# Fitting a nanobody to a LysR family regulator

A surface that mixes helices, strands and loops poses several chemical problems at once. Nonpolar side chains need cover, exposed backbone groups need hydrogen-bond partners, and charges are costly to bury unpaired. Here that surface belonged to a LysR family transcriptional regulator from Gammaproteobacteria, possibly a single domain of it, and the binder was a 126-residue nanobody.

Target sequence: MQHELSAISIFVTVVEAGSFVKAAEQLHLTRSAISKNIARLEDQLGVALFKRTTRSLSMTDEGALFYEHSRRALSEISVHDKFHRTLILSGFCLLKIAKIS

Starting nanobody: QVQLVESGGGLVQAGGSLRLSCAASGRSFIMFLWGWFRQAPGKEREIVGAIIRPGGRTYYADSVRGRVTISRDYAQNTVYLQMNSLKPEDTAVYYCAAGNNVNIEAAPEGDQYDYWGQGTQVTVSS

Predicted complex (target, then binder):
């Protein structure tokens, strides 16, 4: 659960920064660590979040959907910082949505 | 599956204004990059402007800067292009496009958009 929350936060940071390099700087992580966390998250979700073949950073449709729900979940946590349980429930809903596609 | 349908085109006199709409269906409400392109007869298709989430950053081509505004209505799944002070050189077919690139710097490159509308004609007369 802690690893999933961290991986979700890393994913959101990559999307909002627009690059792995900028996200690595913001998070004080290596690009390799970011890539490993993204890959782990993709394995857990059963879907790819980023396209493998583009020259520029681009999400899959599943990635864009997962970002939308992940950003919402993280915003609720910042309002209710004592309720990390909210992110757990939101993560469960995001997995169901990813399976719809 | 995403479908984009442009509307709002037509004939307008120079100096006039026109608002184009791009109605989206399917999963288009989750797309990150939305662009408006145009193509005049005998010319290559060119970017007019784009909007990207998160942050709502925009990009506008130099040829239309200060005259156009892109906006988005999440409730109606619609992206708008407001065009003011129209010139005869703005005559073209206007296309809505959408994709999931997370970098606004990619906005001018048409191959960064996965879905395209059919286009709507804008004609500006003198």
């Amino acid at each position: 659960m802690q690893h999933e929350l961290s991986a979700i936060s890393i994913f959101v940071t990559v999307v909002e920064a627009g690059s792995f390099v900028k996200a690595a700087e913001q998070l004080h992580l290596t690009r390799s660590a970011i890539s490993k966390n993204i890959a782990r998250l993709e394995d857990q979700l059963g879907v790819a979040l980023f396209k493998r073949t583009t020259r520029s950073l681009s999400m899959t449709d599943e990635g864009a959907l997962f970002y939308e729900h992940s950003r919402r979940a993280l915003s609720e946590i910042s309002v209710h910082d004592k309720f990390h349980r909210t992110l757990i429930l939101s993560g469960f809903c995001l997995l169901k949505i990813a399976k719809i596609s | 599956q995403v479908q984009l349908v442009e509307s709002g085109g037509g004939l307008v006199q120079a100096g006039g204004s026109l608002r184009l709409s791009c109605a989206a269906s399917g999963r288009s409400f989750i797309m990150f990059l939305w662009g408006w392109f145009r193509q005049a007869p005998g010319k290559e298709r060119e970017i007019v402007g784009a909007i990207i989430r998160p942050g709502g950053r925009t990009y506008y081509a130099d040829s239309v800067r200060g005259r156009v505004t892109i906006s988005r209505d999440y409730a109606q799944n619609t992206v708008y292009l407001q065009m003011n002070s129209l010139k005869p050189e703005d005559t073209a077919v206007y296309y809505c496009a959408a994709g999931n690139n997370v970098n606004i710097e990619a906005a001018p490159e048409g191959d960064q958009y996965d879905y395209w509308g059919q286009g709507t004609q804008v004609t500006v007369s003198s």

Every structure and binding effect described here came from computation rather than measurement. Numbering ran sequentially along each chain, without an antibody numbering scheme. A script chose the substitutions, and each variant was built on and compared with the working design, the best so far.

## The three binding loops

The starting nanobody could not be placed on the target with confidence. With I30->V/R53->L/P54->A, spanning CDR1 and CDR2, predicted affinity fell. The variant shortened a nonpolar side chain and removed a charge and a proline, but it had no reliable pose to explain the result.

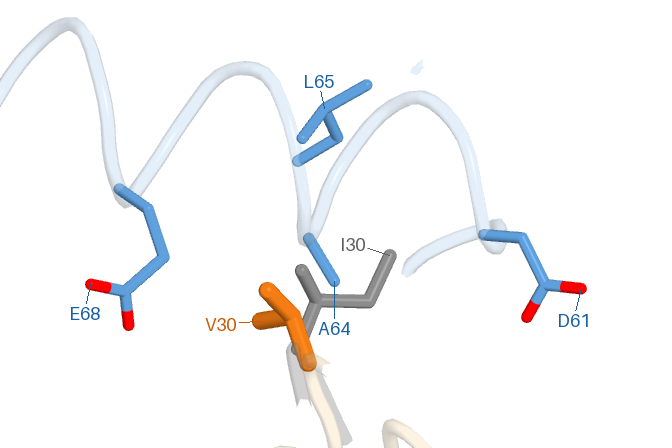
I30->V near target D61, A64, L65 and E68, with the old side chain gray, the new one orange and target residues blue. Dashes in these pictures mark polar contacts in a single prediction; the text goes by what most predictions agree on, which may be fewer bonds.

M31->R/P54->M weakened the modelled interaction. CDR1 gained a positive charge and CDR2 a flexible side chain, while the binding position remained uncertain.

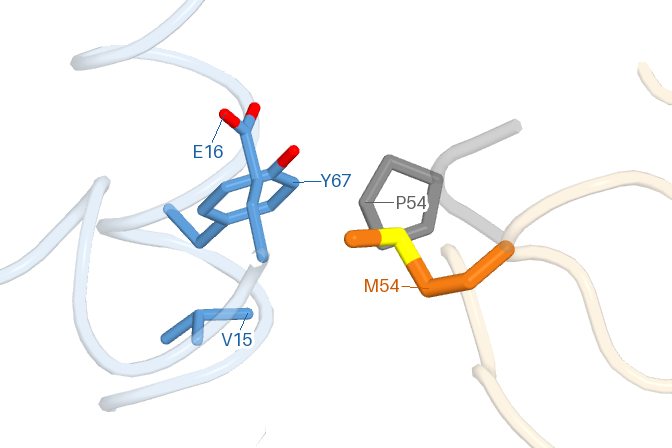
P54->M near target V15, E16 and Y67.

In CDR3, D114->E/Y115->R left predicted affinity about the same. Lengthening an acid and trading a ring for a cation produced no trustworthy pose, and neither substitution was kept.

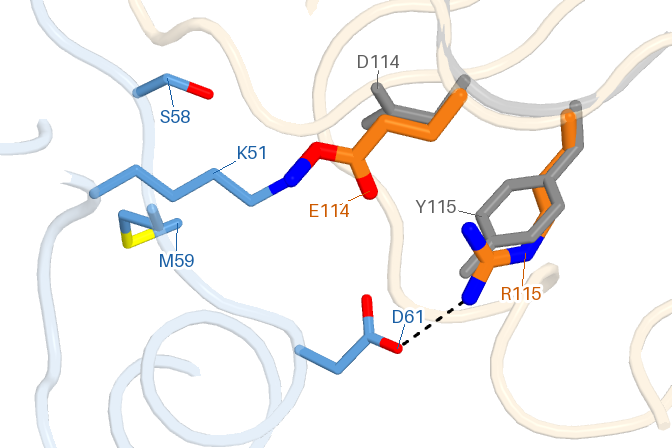
D114->E/Y115->R near target K51, S58, M59 and D61.

The V102->W/A106->P variant was predicted to bind more weakly. Tryptophan needs room and proline restricts the backbone, but without a dependable complex neither CDR3 change could be blamed.

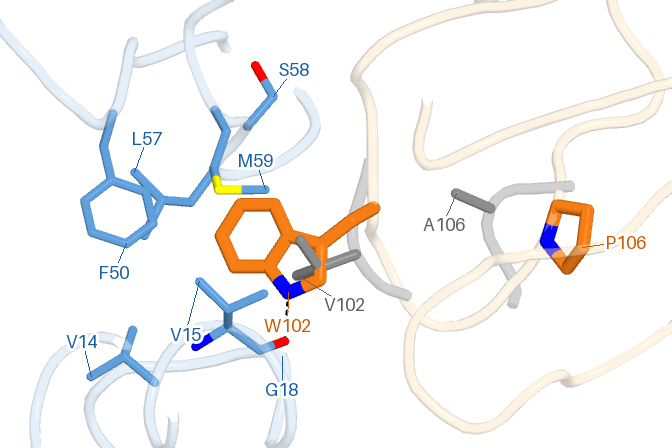
V102->W/A106->P with target V15, F50, L57 and M59.

For N101->D/Y115->F, the modelled interaction got weaker. CDR3 exchanged an amide for a carboxylate and lost a hydroxyl, and its placement stayed unresolved.

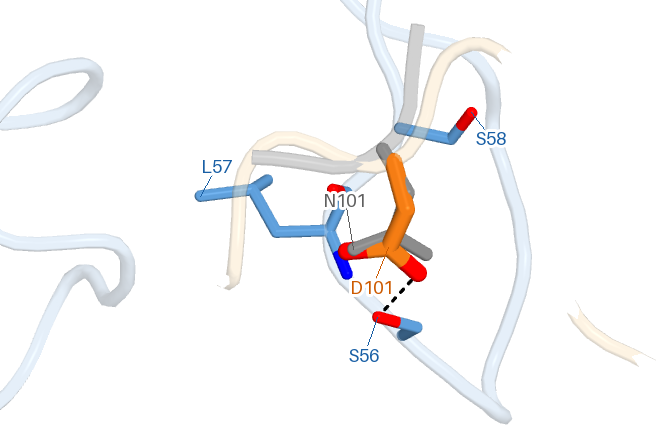
N101->D beside target S56, L57 and S58.

R27->E/F32->Y lowered predicted affinity. It reversed a charge in CDR1 and made a ring more polar, again with no credible contacts to interpret.

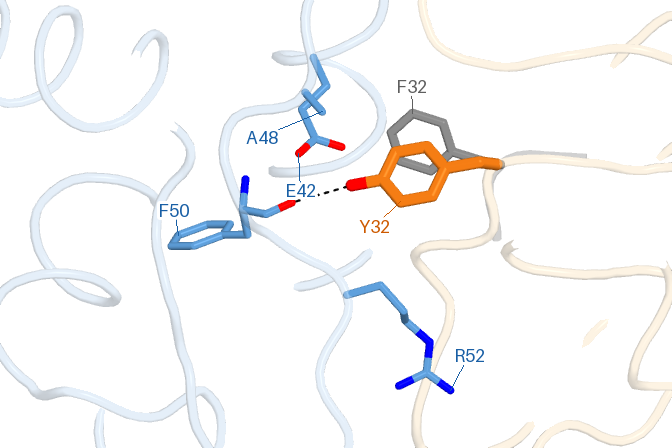
F32->Y near target E42, A48, F50 and R52, with the old binder laid onto the new pose.

F29->Y/D111->E was predicted to bind more tightly and became the working design. A confident pose now emerged, although Y29 in CDR1 only grazed target L65 and E68, and E111 in CDR3 made no lasting contact. Those contacts did not explain the gain, which may have come indirectly through loop shape.

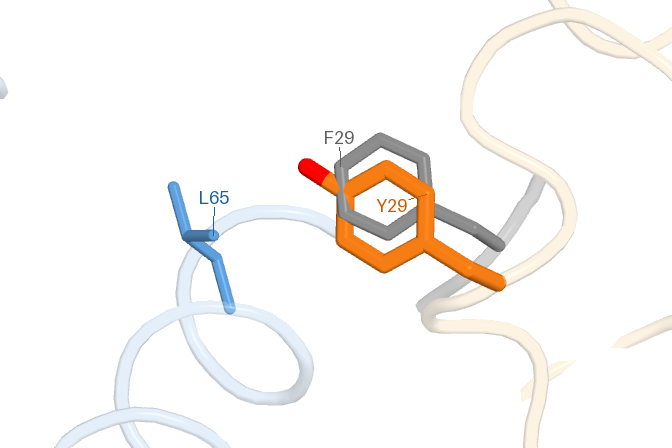
F29->Y next to target L65.

## Target D61 and the neighboring strand

After R27->V/N101->S, predicted affinity was essentially unchanged, and the working design stayed. Binder R27 had formed a salt bridge with target D61, which valine could not replace. Binder S101 kept asparagine's hydrogen bonds with target L57 and S58 but lost the bond to S56 and the packing on S58. Meanwhile, binder Y29 took over from I30 against target A64 and L65 and hydrogen-bonded to D61, perhaps offsetting the losses.

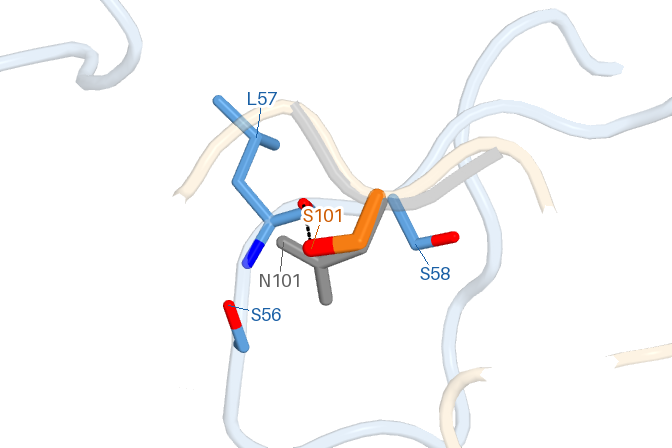
N101->S against target S56, L57 and S58.

The modelled interaction weakened with R27->Y/Y29->W/N101->D, and the pose became uncertain. The substitutions removed the cation facing target D61, enlarged the ring near L65 and replaced the amide bonded to S56 and L57. Aspartate's side chain cannot donate a hydrogen bond to a backbone carbonyl, a possible liability that was never tested alone.

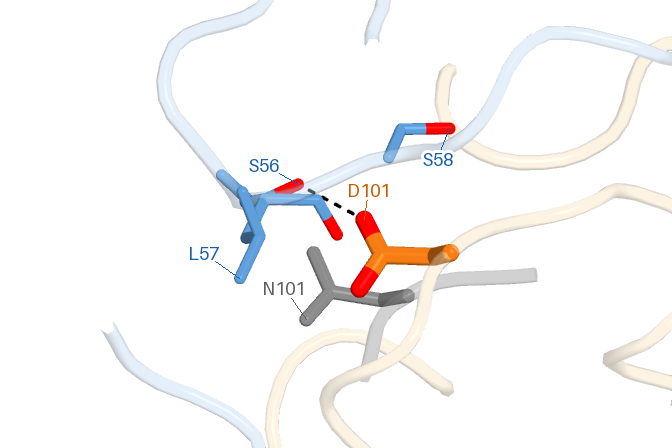
N101->D alongside target S56, L57 and S58.

R27->K/Y29->W also reduced predicted affinity. Lysine preserved the charge that had paired with target D61, yet no reliable pose survived. Both W29 variants had now lost the pose, whereas V27 with Y29 had kept it. This cast suspicion on the larger ring near target L65 without isolating it.

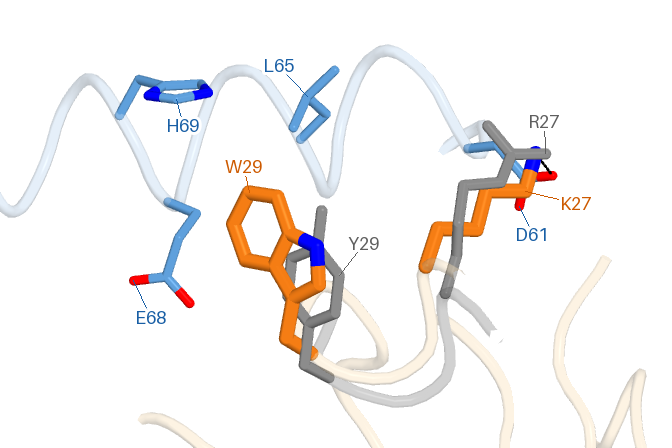
R27->K/Y29->W near target D61, L65, E68 and H69.

## CDR2 and CDR3 around target E16 and L57

R57->S, alone in CDR2, was predicted to bind more weakly. The arginine had only brushed target E16, but with serine the complex was no longer confidently placed. So light a contact hardly explained the loss; longer-range attraction or support of the loop may have mattered.

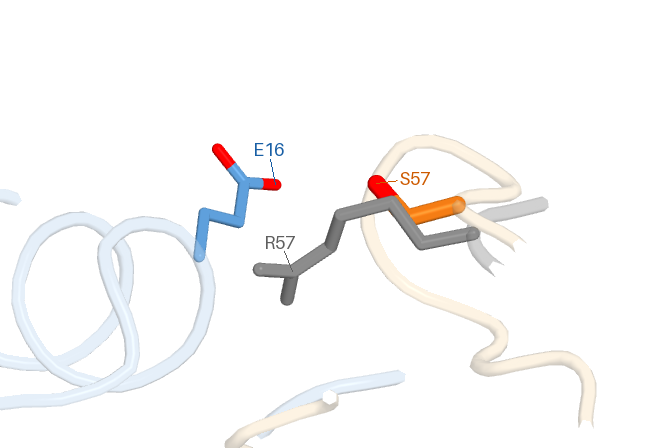
R57->S near target E16.

Predicted affinity rose with G55->N/N100->S/N101->T, and all three were carried forward. Binder G55 had made no steady contact, whereas N55 hydrogen-bonded to the backbone of target E16. Binder S100 gave up asparagine's bonds to target S58 and D61 and its packing on M59, but kept the backbone pairing with M59 and added bonds to that backbone and to K51. T101 retained the bonds to target S56 and L57 while losing contact with S58.

Elsewhere, binder Y29 packed on target L65 and F32 on A64. An unfavorable approach of binder D114 to target D61 disappeared, although binder R57 now lay near the like-charged target K22. Small polar side chains plausibly suited the exposed strand, but the credit belonged to the set.

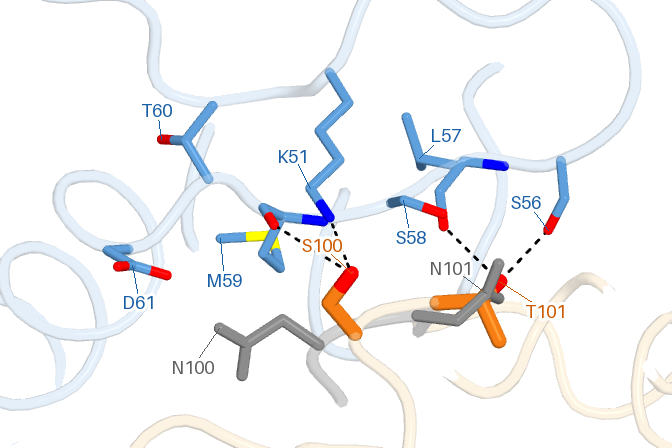
N100->S/N101->T along target K51 and the stretch from S56 to D61.

P54->A/V102->I strengthened the modelled interaction and gave the next working design. Binder I102 kept valine's backbone pairing with target L57 and its packing on V15, G18, L57 and M59, and also reached F50. The extra carbon probably filled this nonpolar patch better. Binder A54 packed on target V15 and E16, where proline had touched E16 and Y67.

Binder T101 switched its hydrogen bonding to target S58, N103 bonded to the L57 backbone, and Y29 packed on E68, while D114 lost a salt bridge to K51. P54->A had also appeared in the weaker first variant, so its value may have depended on context.

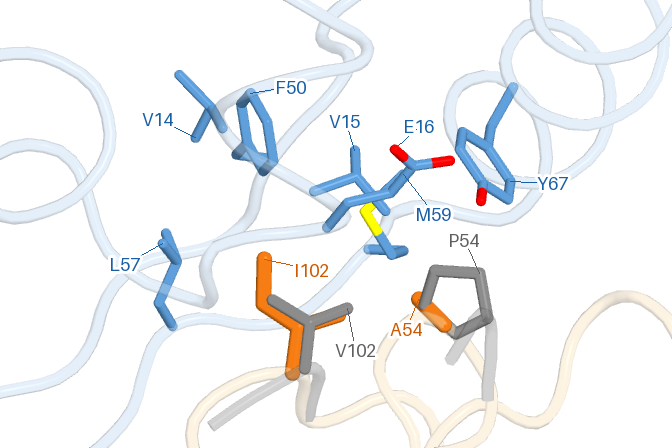
P54->A/V102->I among target V15, E16, F50, L57, M59 and Y67.

With N103->S/E105->F, predicted affinity fell sharply. Binder N103 had packed on target S56 and bonded to the L57 backbone, and E105 had formed a salt bridge with target K22. Serine has less reach and phenylalanine no charge, so either could have contributed to the accompanying loss of a reliable pose.

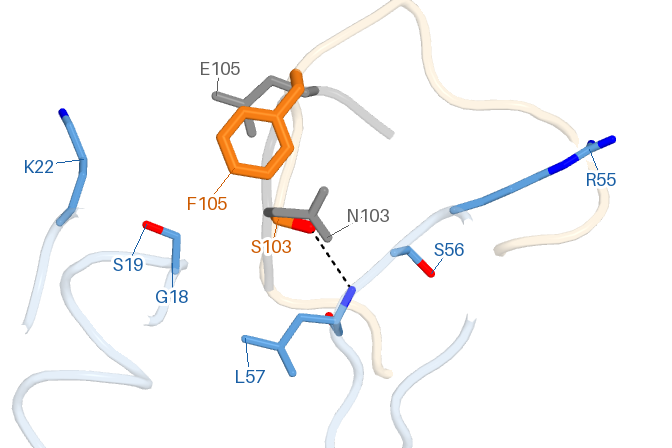
N103->S/E105->F near target K22, R55, S56 and L57.

N55->R/R57->K was predicted to bind much more weakly. The binder's new R55 still packed on target E16 but lost asparagine's backbone hydrogen bond, while K57 made a bond to that backbone instead. Binder I30 left target A64, Y29 left E68, and S100 lost a bond to M59, against gains for A54 on Y67 and T101 on L57. Extra positive charge near target K22 may have hurt, but the contacts did not clearly account for so large a fall.

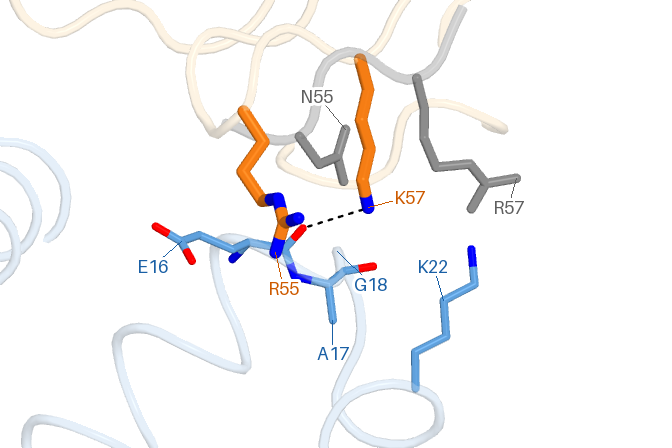
N55->R/R57->K by target E16, A17, G18 and K22.

## The helical face and the S56 loop

The modelled interaction got stronger with M31->I, which was retained. Neither side chain made steady contact with the target, and the only change was that binder Y29 stopped packing on target E68. The substitution stood alone and so earned the credit, though the contacts offered no reason. A β-branched residue may have steadied CDR1.

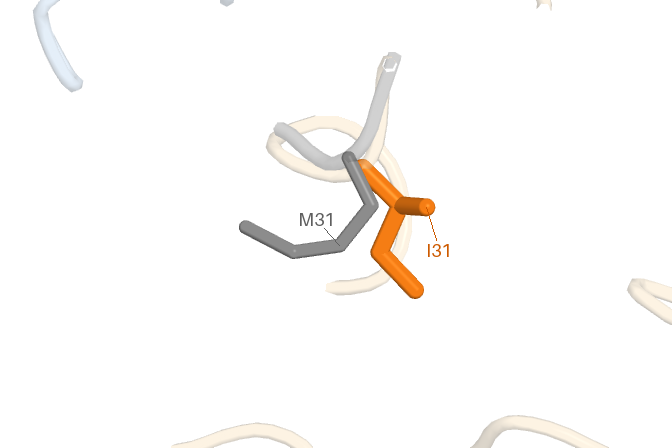
M31->I, with no target residue close enough to be drawn.

F32->W/N103->F brought predicted affinity down. Binder W32 still packed on target V15, M59 and Y67 but lost phenylalanine's contact with A64. Binder F103 paired with target L57 through its backbone, losing asparagine's bond to target R55 and its packing on S56. Binder A54, N55 and S100 also lost contacts, while Y29 and I104 gained packing. The larger rings may have displaced their neighbors.

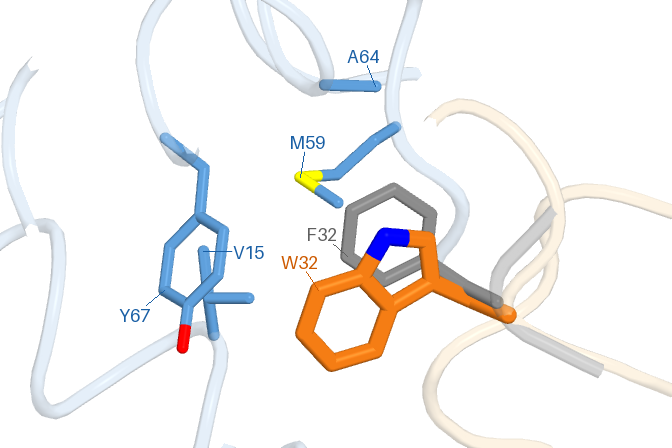
F32->W against target V15, M59, A64 and Y67.

The A106->T/Q112->E variant was predicted to bind more weakly. Binder A106 had packed on target S56, whereas threonine merely skimmed target R55. E112 gained a hydrogen bond to S56, which glutamine had only approached. Binder N103 lost its hold on target R55 and S56 and packed on G18, and Y29 returned to E68. The new bond apparently did not repay the disturbed fit at this loop.

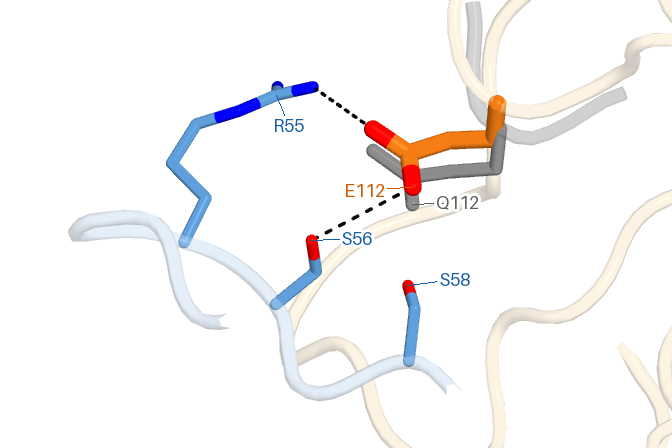
Q112->E near target R55, S56 and S58.

## The assembled interface

The best design carried F29->Y/M31->I/P54->A/G55->N/N100->S/N101->T/V102->I/D111->E. It had a confident modelled interface and was predicted to bind far more tightly than the start.

Final nanobody: QVQLVESGGGLVQAGGSLRLSCAASGRSYIIFLWGWFRQAPGKEREIVGAIIRANGRTYYADSVRGRVTISRDYAQNTVYLQMNSLKPEDTAVYYCAAGSTINIEAAPEGEQYDYWGQGTQVTVSS

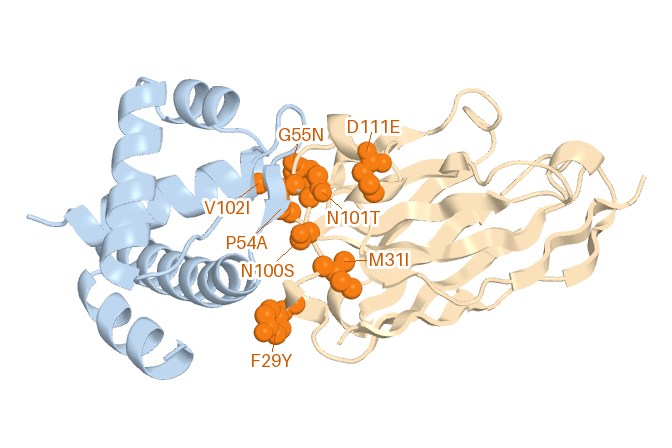
The whole final complex, with the target pale blue, the binder pale orange and side chains that differ from the start as orange spheres.

The predictions favored a nonpolar center flanked by backbone hydrogen bonds. Binder I102 covered target V15, G18, F50, L57 and M59, while F32 bridged V15, M59, A64 and Y67. Y29 and I30 lay along the helix around target A64, and the small A54 and A106 fitted against V15 and S56, respectively. Behind the contacts, isoleucine was preferred to methionine at binder position 31.

Along the target strand, the favored designs used compact polar side chains at binder S100, T101 and N103, with backbone pairing from S100 to M59 and from I102 to L57. Binder N55 engaged the backbone of target E16. At the rim, binder E105, R53 and R27 paired with target K22, E68 and D61, respectively, though R27 could be lost in one variant at little predicted cost. Binder R53 also sat near target R71, and R57 near K22, yet serine at 57 had weakened predicted binding before that second approach arose.

The predictions argued against tryptophan at binder positions 29, 32 or 102, aspartate at 101, arginine at 55, larger residues at 106, and replacing N103 or E105. Because these substitutions all came with others, they were warnings about combinations more than rules for single positions.